Interface edits in a nanobody against a YfiT family bacillithiol transferase

A helical phenylalanine, ringed by binder side chains, marked the modelled site on the target, a YfiT family bacillithiol transferase from Flavobacteriaceae. No nanobody described here was made or assayed; all structures and outcomes were computed.

Target sequence: MLKILITKLDTPYRPEGWPIRQVVHHISDSHYNSYTRFKWAMTEDNPVIKVYNENAWSQQHDYNAPIENSLLHIKVIHAKLVHFVKGLTFEDLKRTFIHPDGNETVALNENSGIYAWHSNHHFAHIERLLKKNEW

Starting nanobody: QVQLVETGGGSVQAGDSLTLSCAASERISDFNVIGWYRQVPGKEREPVAALVLFMDISNYADSVEGRFTISRDNAKNTMYLRMSSLKPEDTAVYYCAALLSRRGRGLYEYWGQGTQVTVSS

Structure prediction before any mutation:
Amino acid sequence: MLKILITKLDTPYRPEGWPIRQVVHHISDSHYNSYTRFKWAMTEDNPVIKVYNENAWSQQHDYNAPIENSLLHIKVIHAKLVHFVKGLTFEDLKRTFIHPDGNETVALNENSGIYAWHSNHHFAHIERLLKKNEW
Amino acid sequence: QVQLVETGGGSVQAGDSLTLSCAASERISDFNVIGWYRQVPGKEREPVAALVLFMDISNYADSVEGRFTISRDNAKNTMYLRMSSLKPEDTAVYYCAALLSRRGRGLYEYWGQGTQVTVSS
Repeated sequence: MLKILITKLDTPYRPEGWPIRQVVHHISDSHYNSYTRFKWAMTEDNPVIKVYNENAWSQQHDYNAPIENSLLHIKVIHAKLVHFVKGLTFEDLKRTFIHPDGNETVALNENSGIYAWHSNHHFAHIERLLKKNEW
Repeated sequence: QVQLVETGGGSVQAGDSLTLSCAASERISDFNVIGWYRQVPGKEREPVAALVLFMDISNYADSVEGRFTISRDNAKNTMYLRMSSLKPEDTAVYYCAALLSRRGRGLYEYWGQGTQVTVSS
């Protein structure tokens, strides 16, 4: 799968979607941002987090790079996040941060679901693309 | 409203195993976190185990690590606490709990009625 994915990186992962290359770099950035939100909510009292413009980030020149560093980053950030979450109690998972879009309070237990859904969502689209094109 | 009902409590001897069950009136998969607490009379409830469902991550109080296992069966809408190598110090009322947070709606916390576990020397 990885060899085939590398040769097809500029293929949109779904109609009108980002190229596979940009999706991989985006997953790397979203993992990192999710990790920092967990850390901020555990270390500050209901902090306002910094949102990031995903589209603008994906248009930076580094999204044209080979995907190997982003794949490594995803693996390492995931491992760190898993380790951190394993130490959180039921009470810790009630802690919150404020998402400034709409001034929305987000609890860490909800953020764990957002993180998991986002990862699975993109992976599922890539798998369908590989299958549809018999790659 | 969501209802959680514990079963499986009872009296056992030190070293025995016991499995607690918690049936939910809603789908277990709809919660963000499920967990178990326990309370000794005259003391505050203390955490025992939690399972972060979407990440499939479990954690445990230091006093039960390696002896207790939290799990669930989504088809049966039931969560479990498998307790092994029980000690007299594990004697308590055990409560199952669940957390659901929805953006813009707040935190929903649900508790069962409790089931007594008694461990004799």

Numbering ran sequentially along each chain, without an antibody scheme. Edited residues belonged to the binder and their contact partners to the target. Each mutant was built on and compared with the template, the best design up to that point.

V33T+N59Y+L100D changed Val33 in CDR1, which lay against target Phe90, Leu93 and Asn109; Asn59 in CDR2, hydrogen-bonded to the Leu88 backbone; and Leu100 in CDR3, which grazed Asn109. The edits greatly weakened predicted affinity. No reliable pose emerged. A hydroxyl in a largely nonpolar contact may have been costly, but no edit was isolated.

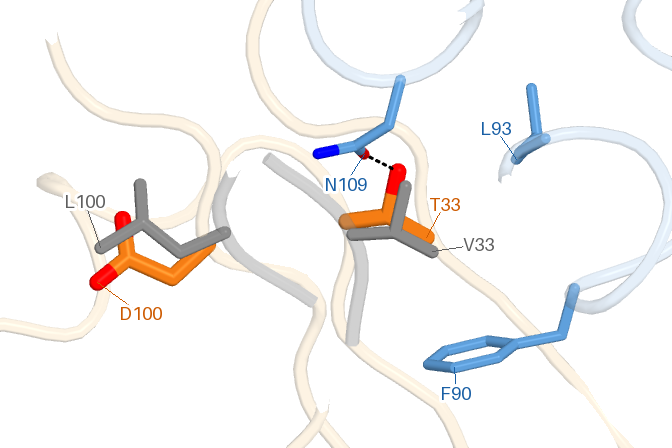
V33T and L100D near target Phe90, Leu93 and Asn109, with old side chains gray, new ones orange and target residues blue. In every panel, a dashed line is a polar contact in that particular model; only those that persist from model to model count as bonds in the text.

I57L+R102I altered Ile57 in CDR2, which rested on target Val82, Val85 and Lys86, and Arg102 in CDR3, which brushed Glu110. Compared with the template, the mutant showed a large loss of predicted affinity. It could not be placed with confidence, so contacts offered no explanation.

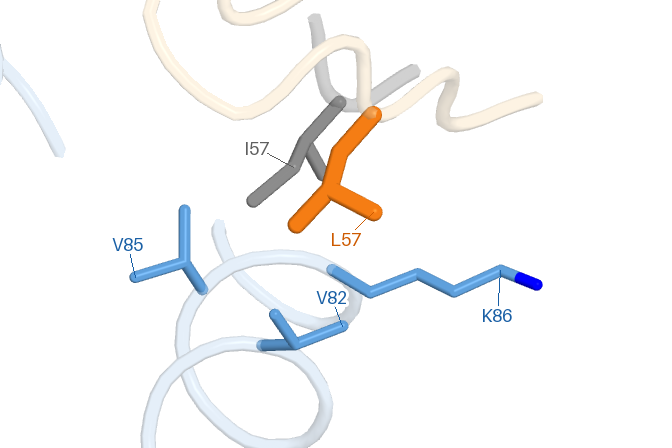
I57L beside target Val82, Val85 and Lys86.

S101E replaced a CDR3 serine hydrogen-bonded to target Asn109. The predicted consequence was much weaker binding. The pose was uncertain, but the new carboxylate plausibly met repulsion from nearby target Glu110.

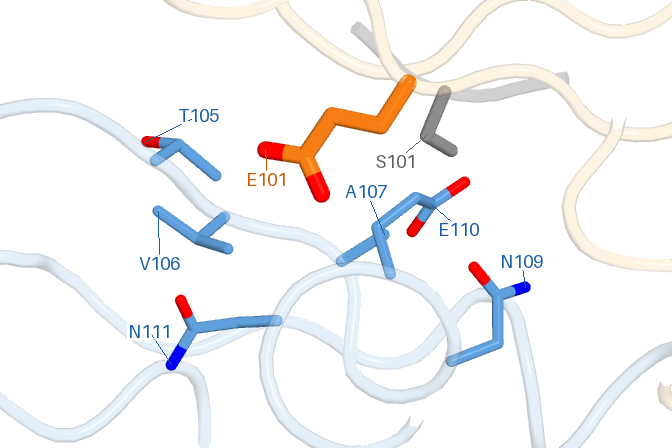
S101E with target Ala107, Asn109 and Glu110.

I57D+R102K put an acid in place of the isoleucine on target Val82, Val85 and Lys86, and kept a positive charge near Glu110. The pair was predicted to leave the nanobody a far poorer binder. No dependable complex resulted; a charge against two valines seemed the likelier cause.

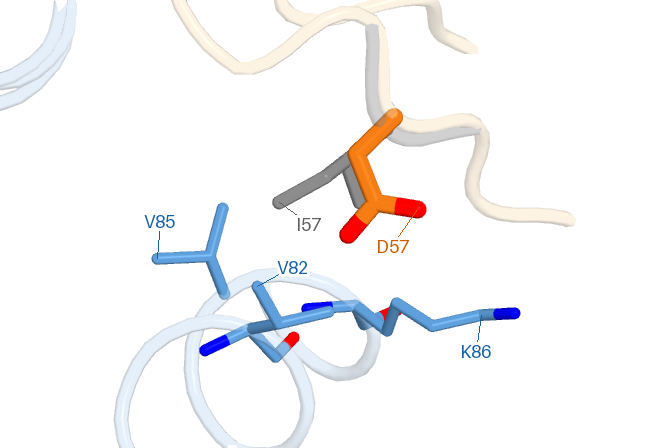
I57D laid onto the template's pose, with target Val82, Val85 and Lys86.

L99S+R103Y changed two CDR3 residues. Leu99 contacted target Phe90, Lys94 and Asn109, while Arg103 formed a salt bridge with Glu104 and hydrogen-bonded through its backbone to Glu110. The modelled complex bound far less tightly than the template's. Its geometry was unresolved, and losing either hydrophobic cover or charge pairing could have been responsible.

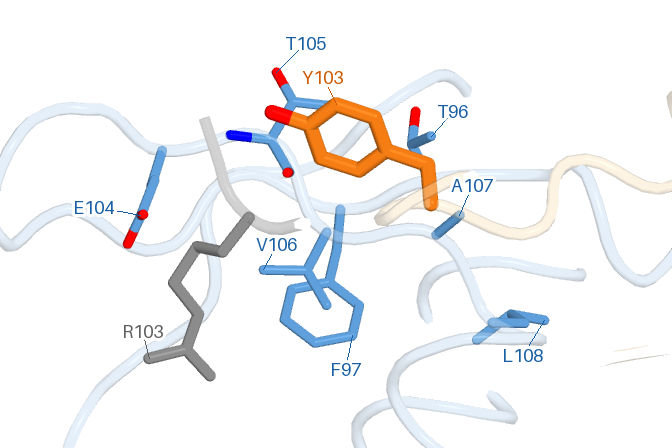
R103Y laid onto the template's pose, near target Glu104 and Thr105.

L107K replaced a CDR3 leucine lying against target Lys94. It improved predicted binding and entered the template. The new lysine contacted target Thr105 and Ala107 and hydrogen-bonded to the Thr105 backbone. A long side chain ending in an amine probably suited this strand, which had acidic residues nearby.

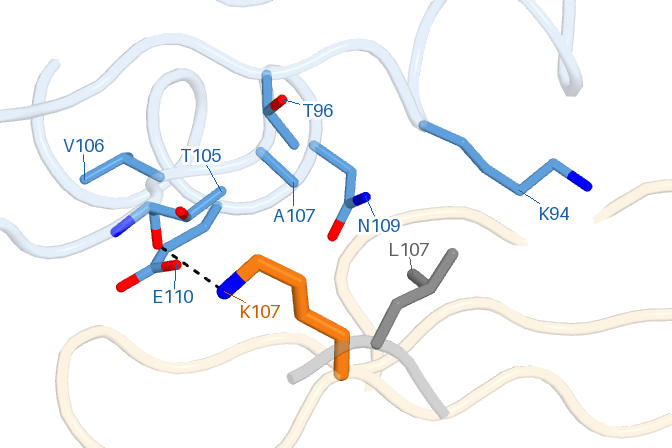
L107K among target Lys94, Thr105, Ala107 and Glu110.

V52N+F54Y altered CDR2, where Val52 touched target Val85 and Leu93, and Phe54 covered Gly113. The edits sharply reduced computed affinity. No trustworthy pose remained. An amide between aliphatic residues may have lacked hydrogen-bond partners, although the tyrosine could also have contributed.

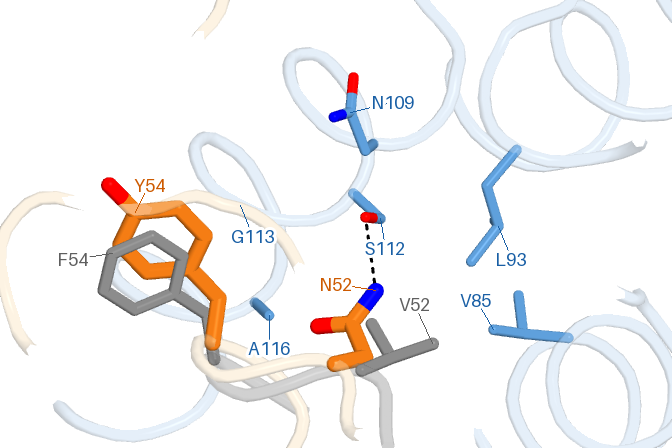
V52N and F54Y with target Val85, Leu93 and Gly113.

F54Q+N59T+A97V changed the phenylalanine over target Gly113, the asparagine bonded to the Leu88 backbone, and a CDR3 alanine against Phe90. The mutant showed a gain in predicted affinity and became the template. Gln54 and Val97 kept their partners, and Thr59 retained the hydrogen bond while adding packing with target Lys86 and Leu88. Binder Lys107 gained a salt bridge to target Glu110 and binder Pro47 reached Thr89, although hydrogen bonds to target Asn109 and Lys86 were lost. Closer packing by small branched residues may have helped, but no single edit could be credited.

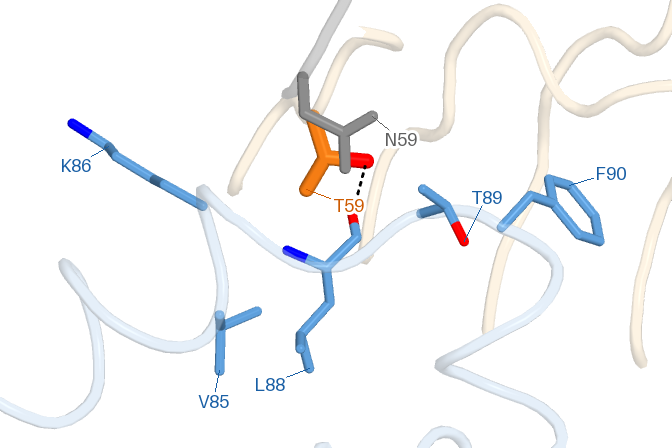
N59T beside target Lys86, Leu88 and Thr89.

G35Y+A50L+S101D involved Gly35 in CDR1, which scarcely reached target Phe90; Ala50 in CDR2, which lay against that ring; and Ser101, now touching Glu110. The computed consequence was severely weakened binding. With no credible pose, crowding of Phe90 and repulsion from Glu110 both remained possible causes.

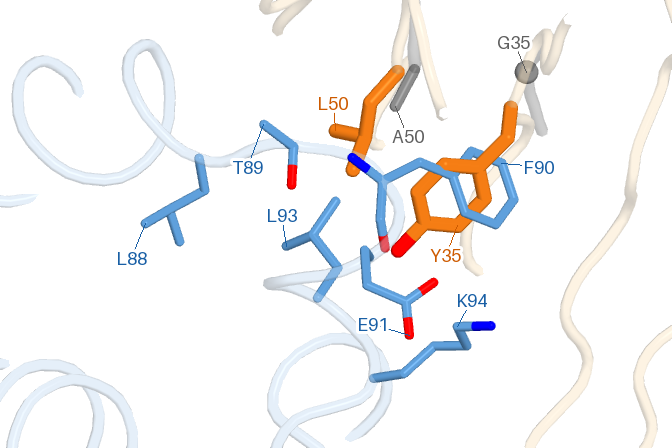
G35Y and A50L laid onto the template's pose, around target Phe90.

N32H+I57Y introduced rings at Asn32 in CDR1, which touched target Asn109, and at Ile57, on Val82, Val85 and Lys86. The result was predicted to be a much poorer binder. Its placement was unreliable, and either ring may have been too bulky.

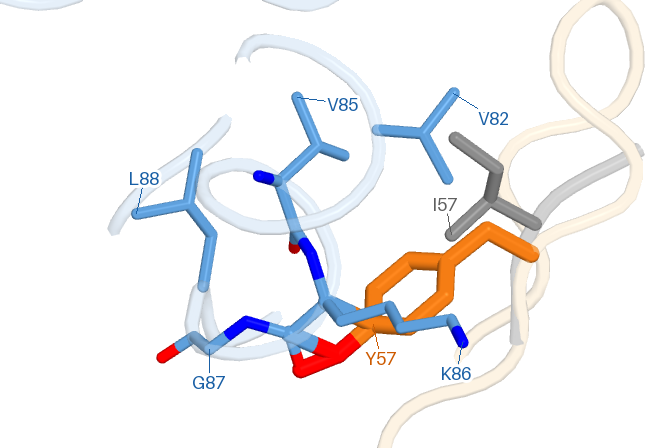
I57Y with target Val82, Val85 and Lys86.

I57L, made alone, moved the branch point of the side chain on target Val82, Val85 and Lys86. The modelled complex bound less tightly than the template's. Leucine kept the same partners; binder Ser101 regained its hydrogen bond to target Asn109, and binder Lys107 lost packing with Glu110. The patch apparently favored isoleucine's shape, though the contacts did not show why.

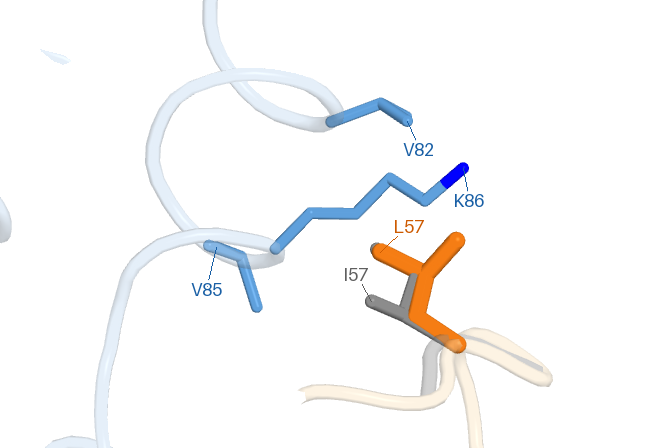
I57L against target Val82, Val85 and Lys86.

G35I added a side chain where glycine only skimmed target Phe90. It worsened predicted binding greatly. No convincing pose was found. As with the earlier tyrosine, there was probably too little room beside the target's ring.

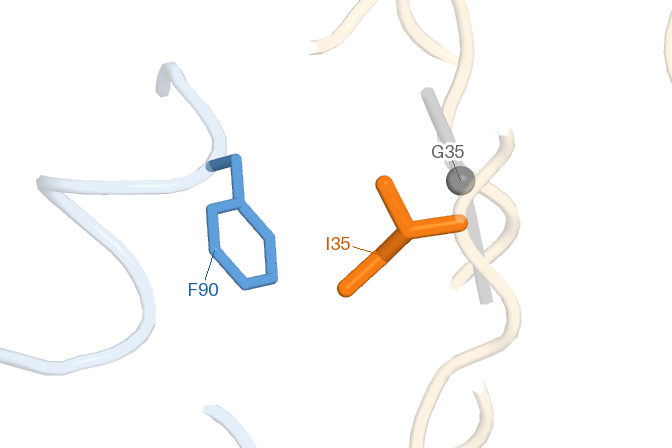
G35I next to target Phe90.

V97M lengthened another residue in contact with target Phe90. It lowered predicted affinity by a wide margin. Methionine still touched the ring, but binder Tyr37 and Thr59 lost hydrogen bonds to target Glu91 and Leu88, respectively, and binder Val52 shifted from Leu93 to Val85. The longer chain seemed to displace its surroundings, outweighing contacts gained elsewhere.

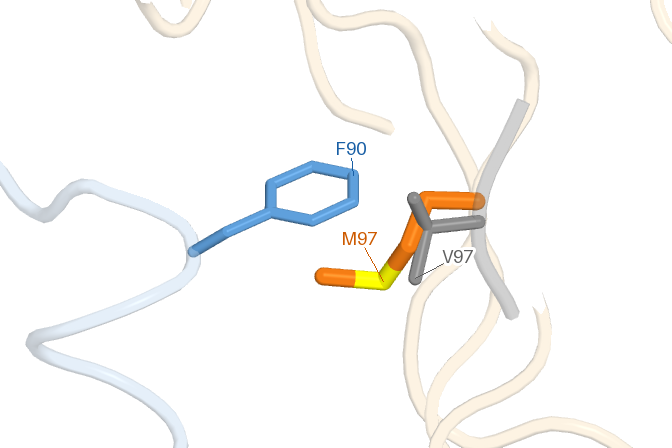
V97M next to target Phe90.

Q54N+M55S shortened Gln54, on target Gly113, and its CDR2 neighbour Met55, which nestled among Leu81, Val85, Ser112 and Tyr115. Relative to the template, the mutant showed a large drop in computed affinity. Asn54 moved to target Tyr115, and Ser55 touched only Ile114. Vacating the methionine's mostly hydrophobic pocket was the likely cost, though the edits were not separated.

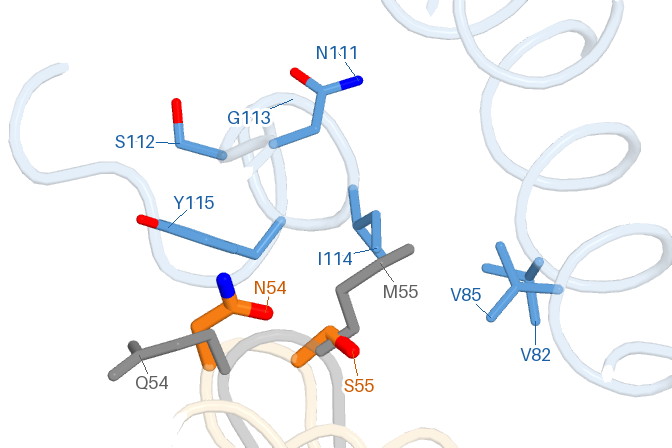
Q54N and M55S near target Val85, Gly113, Ile114 and Tyr115.

L53I+S58T changed two CDR2 residues: Leu53 had no lasting target contact, and Ser58 brushed Lys86. The predicted consequence was stronger binding, and both edits joined the template. Ile53 and Thr58 stayed just as peripheral, so contacts did not explain the gain. Beta-branched residues might have steadied CDR2.

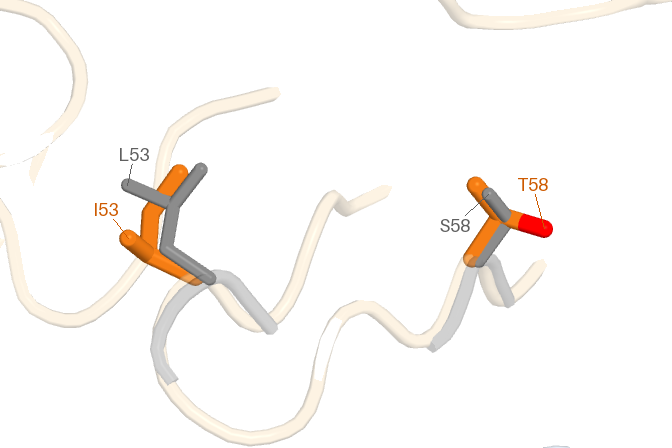
L53I and S58T, with no target residue near enough to draw.

I34L+I57Q+K107Y replaced Ile34 in CDR1, at the fringe of target Phe90; Ile57, on Val82, Val85 and Lys86; and Lys107, bonded to the Thr105 backbone and paired with Glu110. The edits were predicted to leave a far weaker binder. No pose was well defined. Removing the salt bridge and making position 57 polar were both plausible causes.

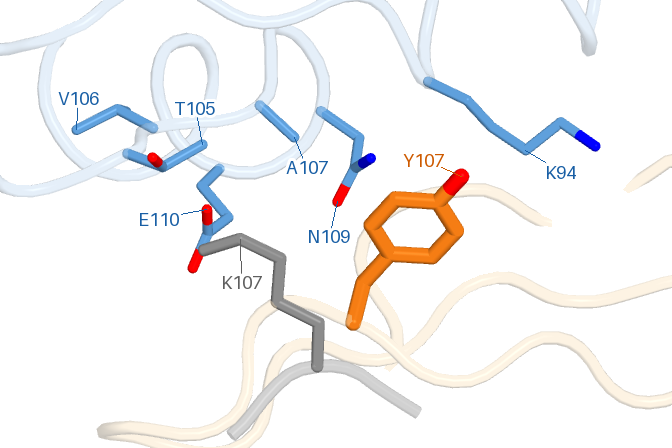
K107Y near target Thr105, Ala107 and Glu110.

M55F exchanged the methionine among target Leu81, Val85, Ser112 and Tyr115 for an aromatic residue. The complex was computed to bind much less tightly. The ring reached target Phe38 but left Tyr115, while binder Tyr37 lost hydrogen bonds to target Lys94 and the Glu91 backbone, and binder Pro47 parted from Phe90. A rigid ring may have fitted only by shifting the nanobody.

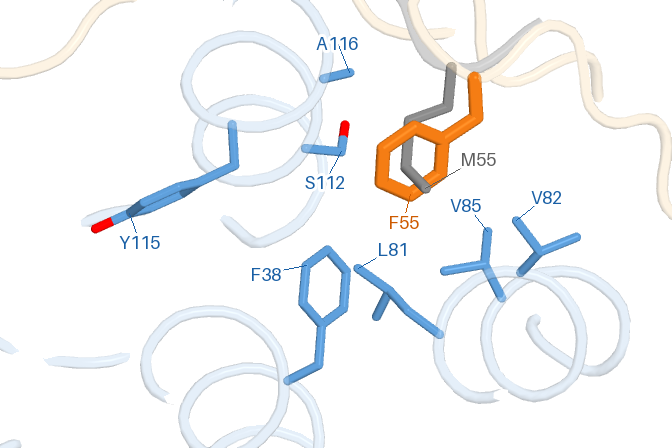
M55F among target Phe38, Leu81, Val85, Ser112 and Tyr115.

Q54S shortened the glutamine over target Gly113. It left predicted binding about the same and was not carried forward. Serine hydrogen-bonded to target Ser112 and to the backbones of Ser112 and Gly113, perhaps just repaying the lost packing and the cost of shedding water.

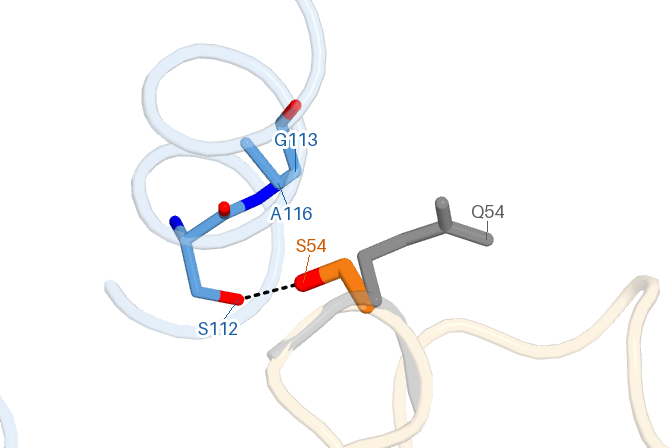
Q54S with target Ser112, Gly113 and Ala116.

The best design carried L53I+F54Q+S58T+N59T+A97V+L107K. It was predicted to bind far better than the start, with moderate confidence in the modelled interface.

Final nanobody: QVQLVETGGGSVQAGDSLTLSCAASERISDFNVIGWYRQVPGKEREPVAALVIQMDITTYADSVEGRFTISRDNAKNTMYLRMSSLKPEDTAVYYCVALLSRRGRGKYEYWGQGTQVTVSS

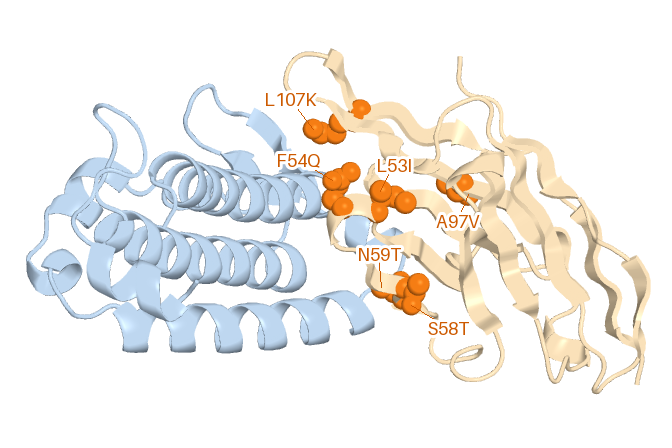
The final complex, with the target pale blue, the binder pale orange and side chains differing from the start as orange spheres.

Overall, the predictions favored a close, uncrowded enclosure of target Phe90 by binder Val33, Tyr37, Pro47, Ala50, Val97 and Leu99, with glycine retained at 35. In CDR2 they favored flexible Met55 in the pocket by target Leu81 and Tyr115, beta-branched Ile57 on Val82 and Val85, and Val52 on Leu93. Binder position 54 accepted glutamine or serine, and Ile53 and Thr58 were favored as a pair. Polar contacts completed the interface: binder Thr59 to the target Leu88 backbone, binder Tyr37 to target Glu91 and Lys94, binder Glu109 to target Lys94, and binder Lys107 to target Thr105 and Glu110.

Single edits argued against bulk at binder position 35, phenylalanine at 55, leucine at 57, methionine at 97 and an acid at 101. The predictions also disfavored polar replacements at 33, 52, 55, 57 and 99, although that evidence came only from combined edits.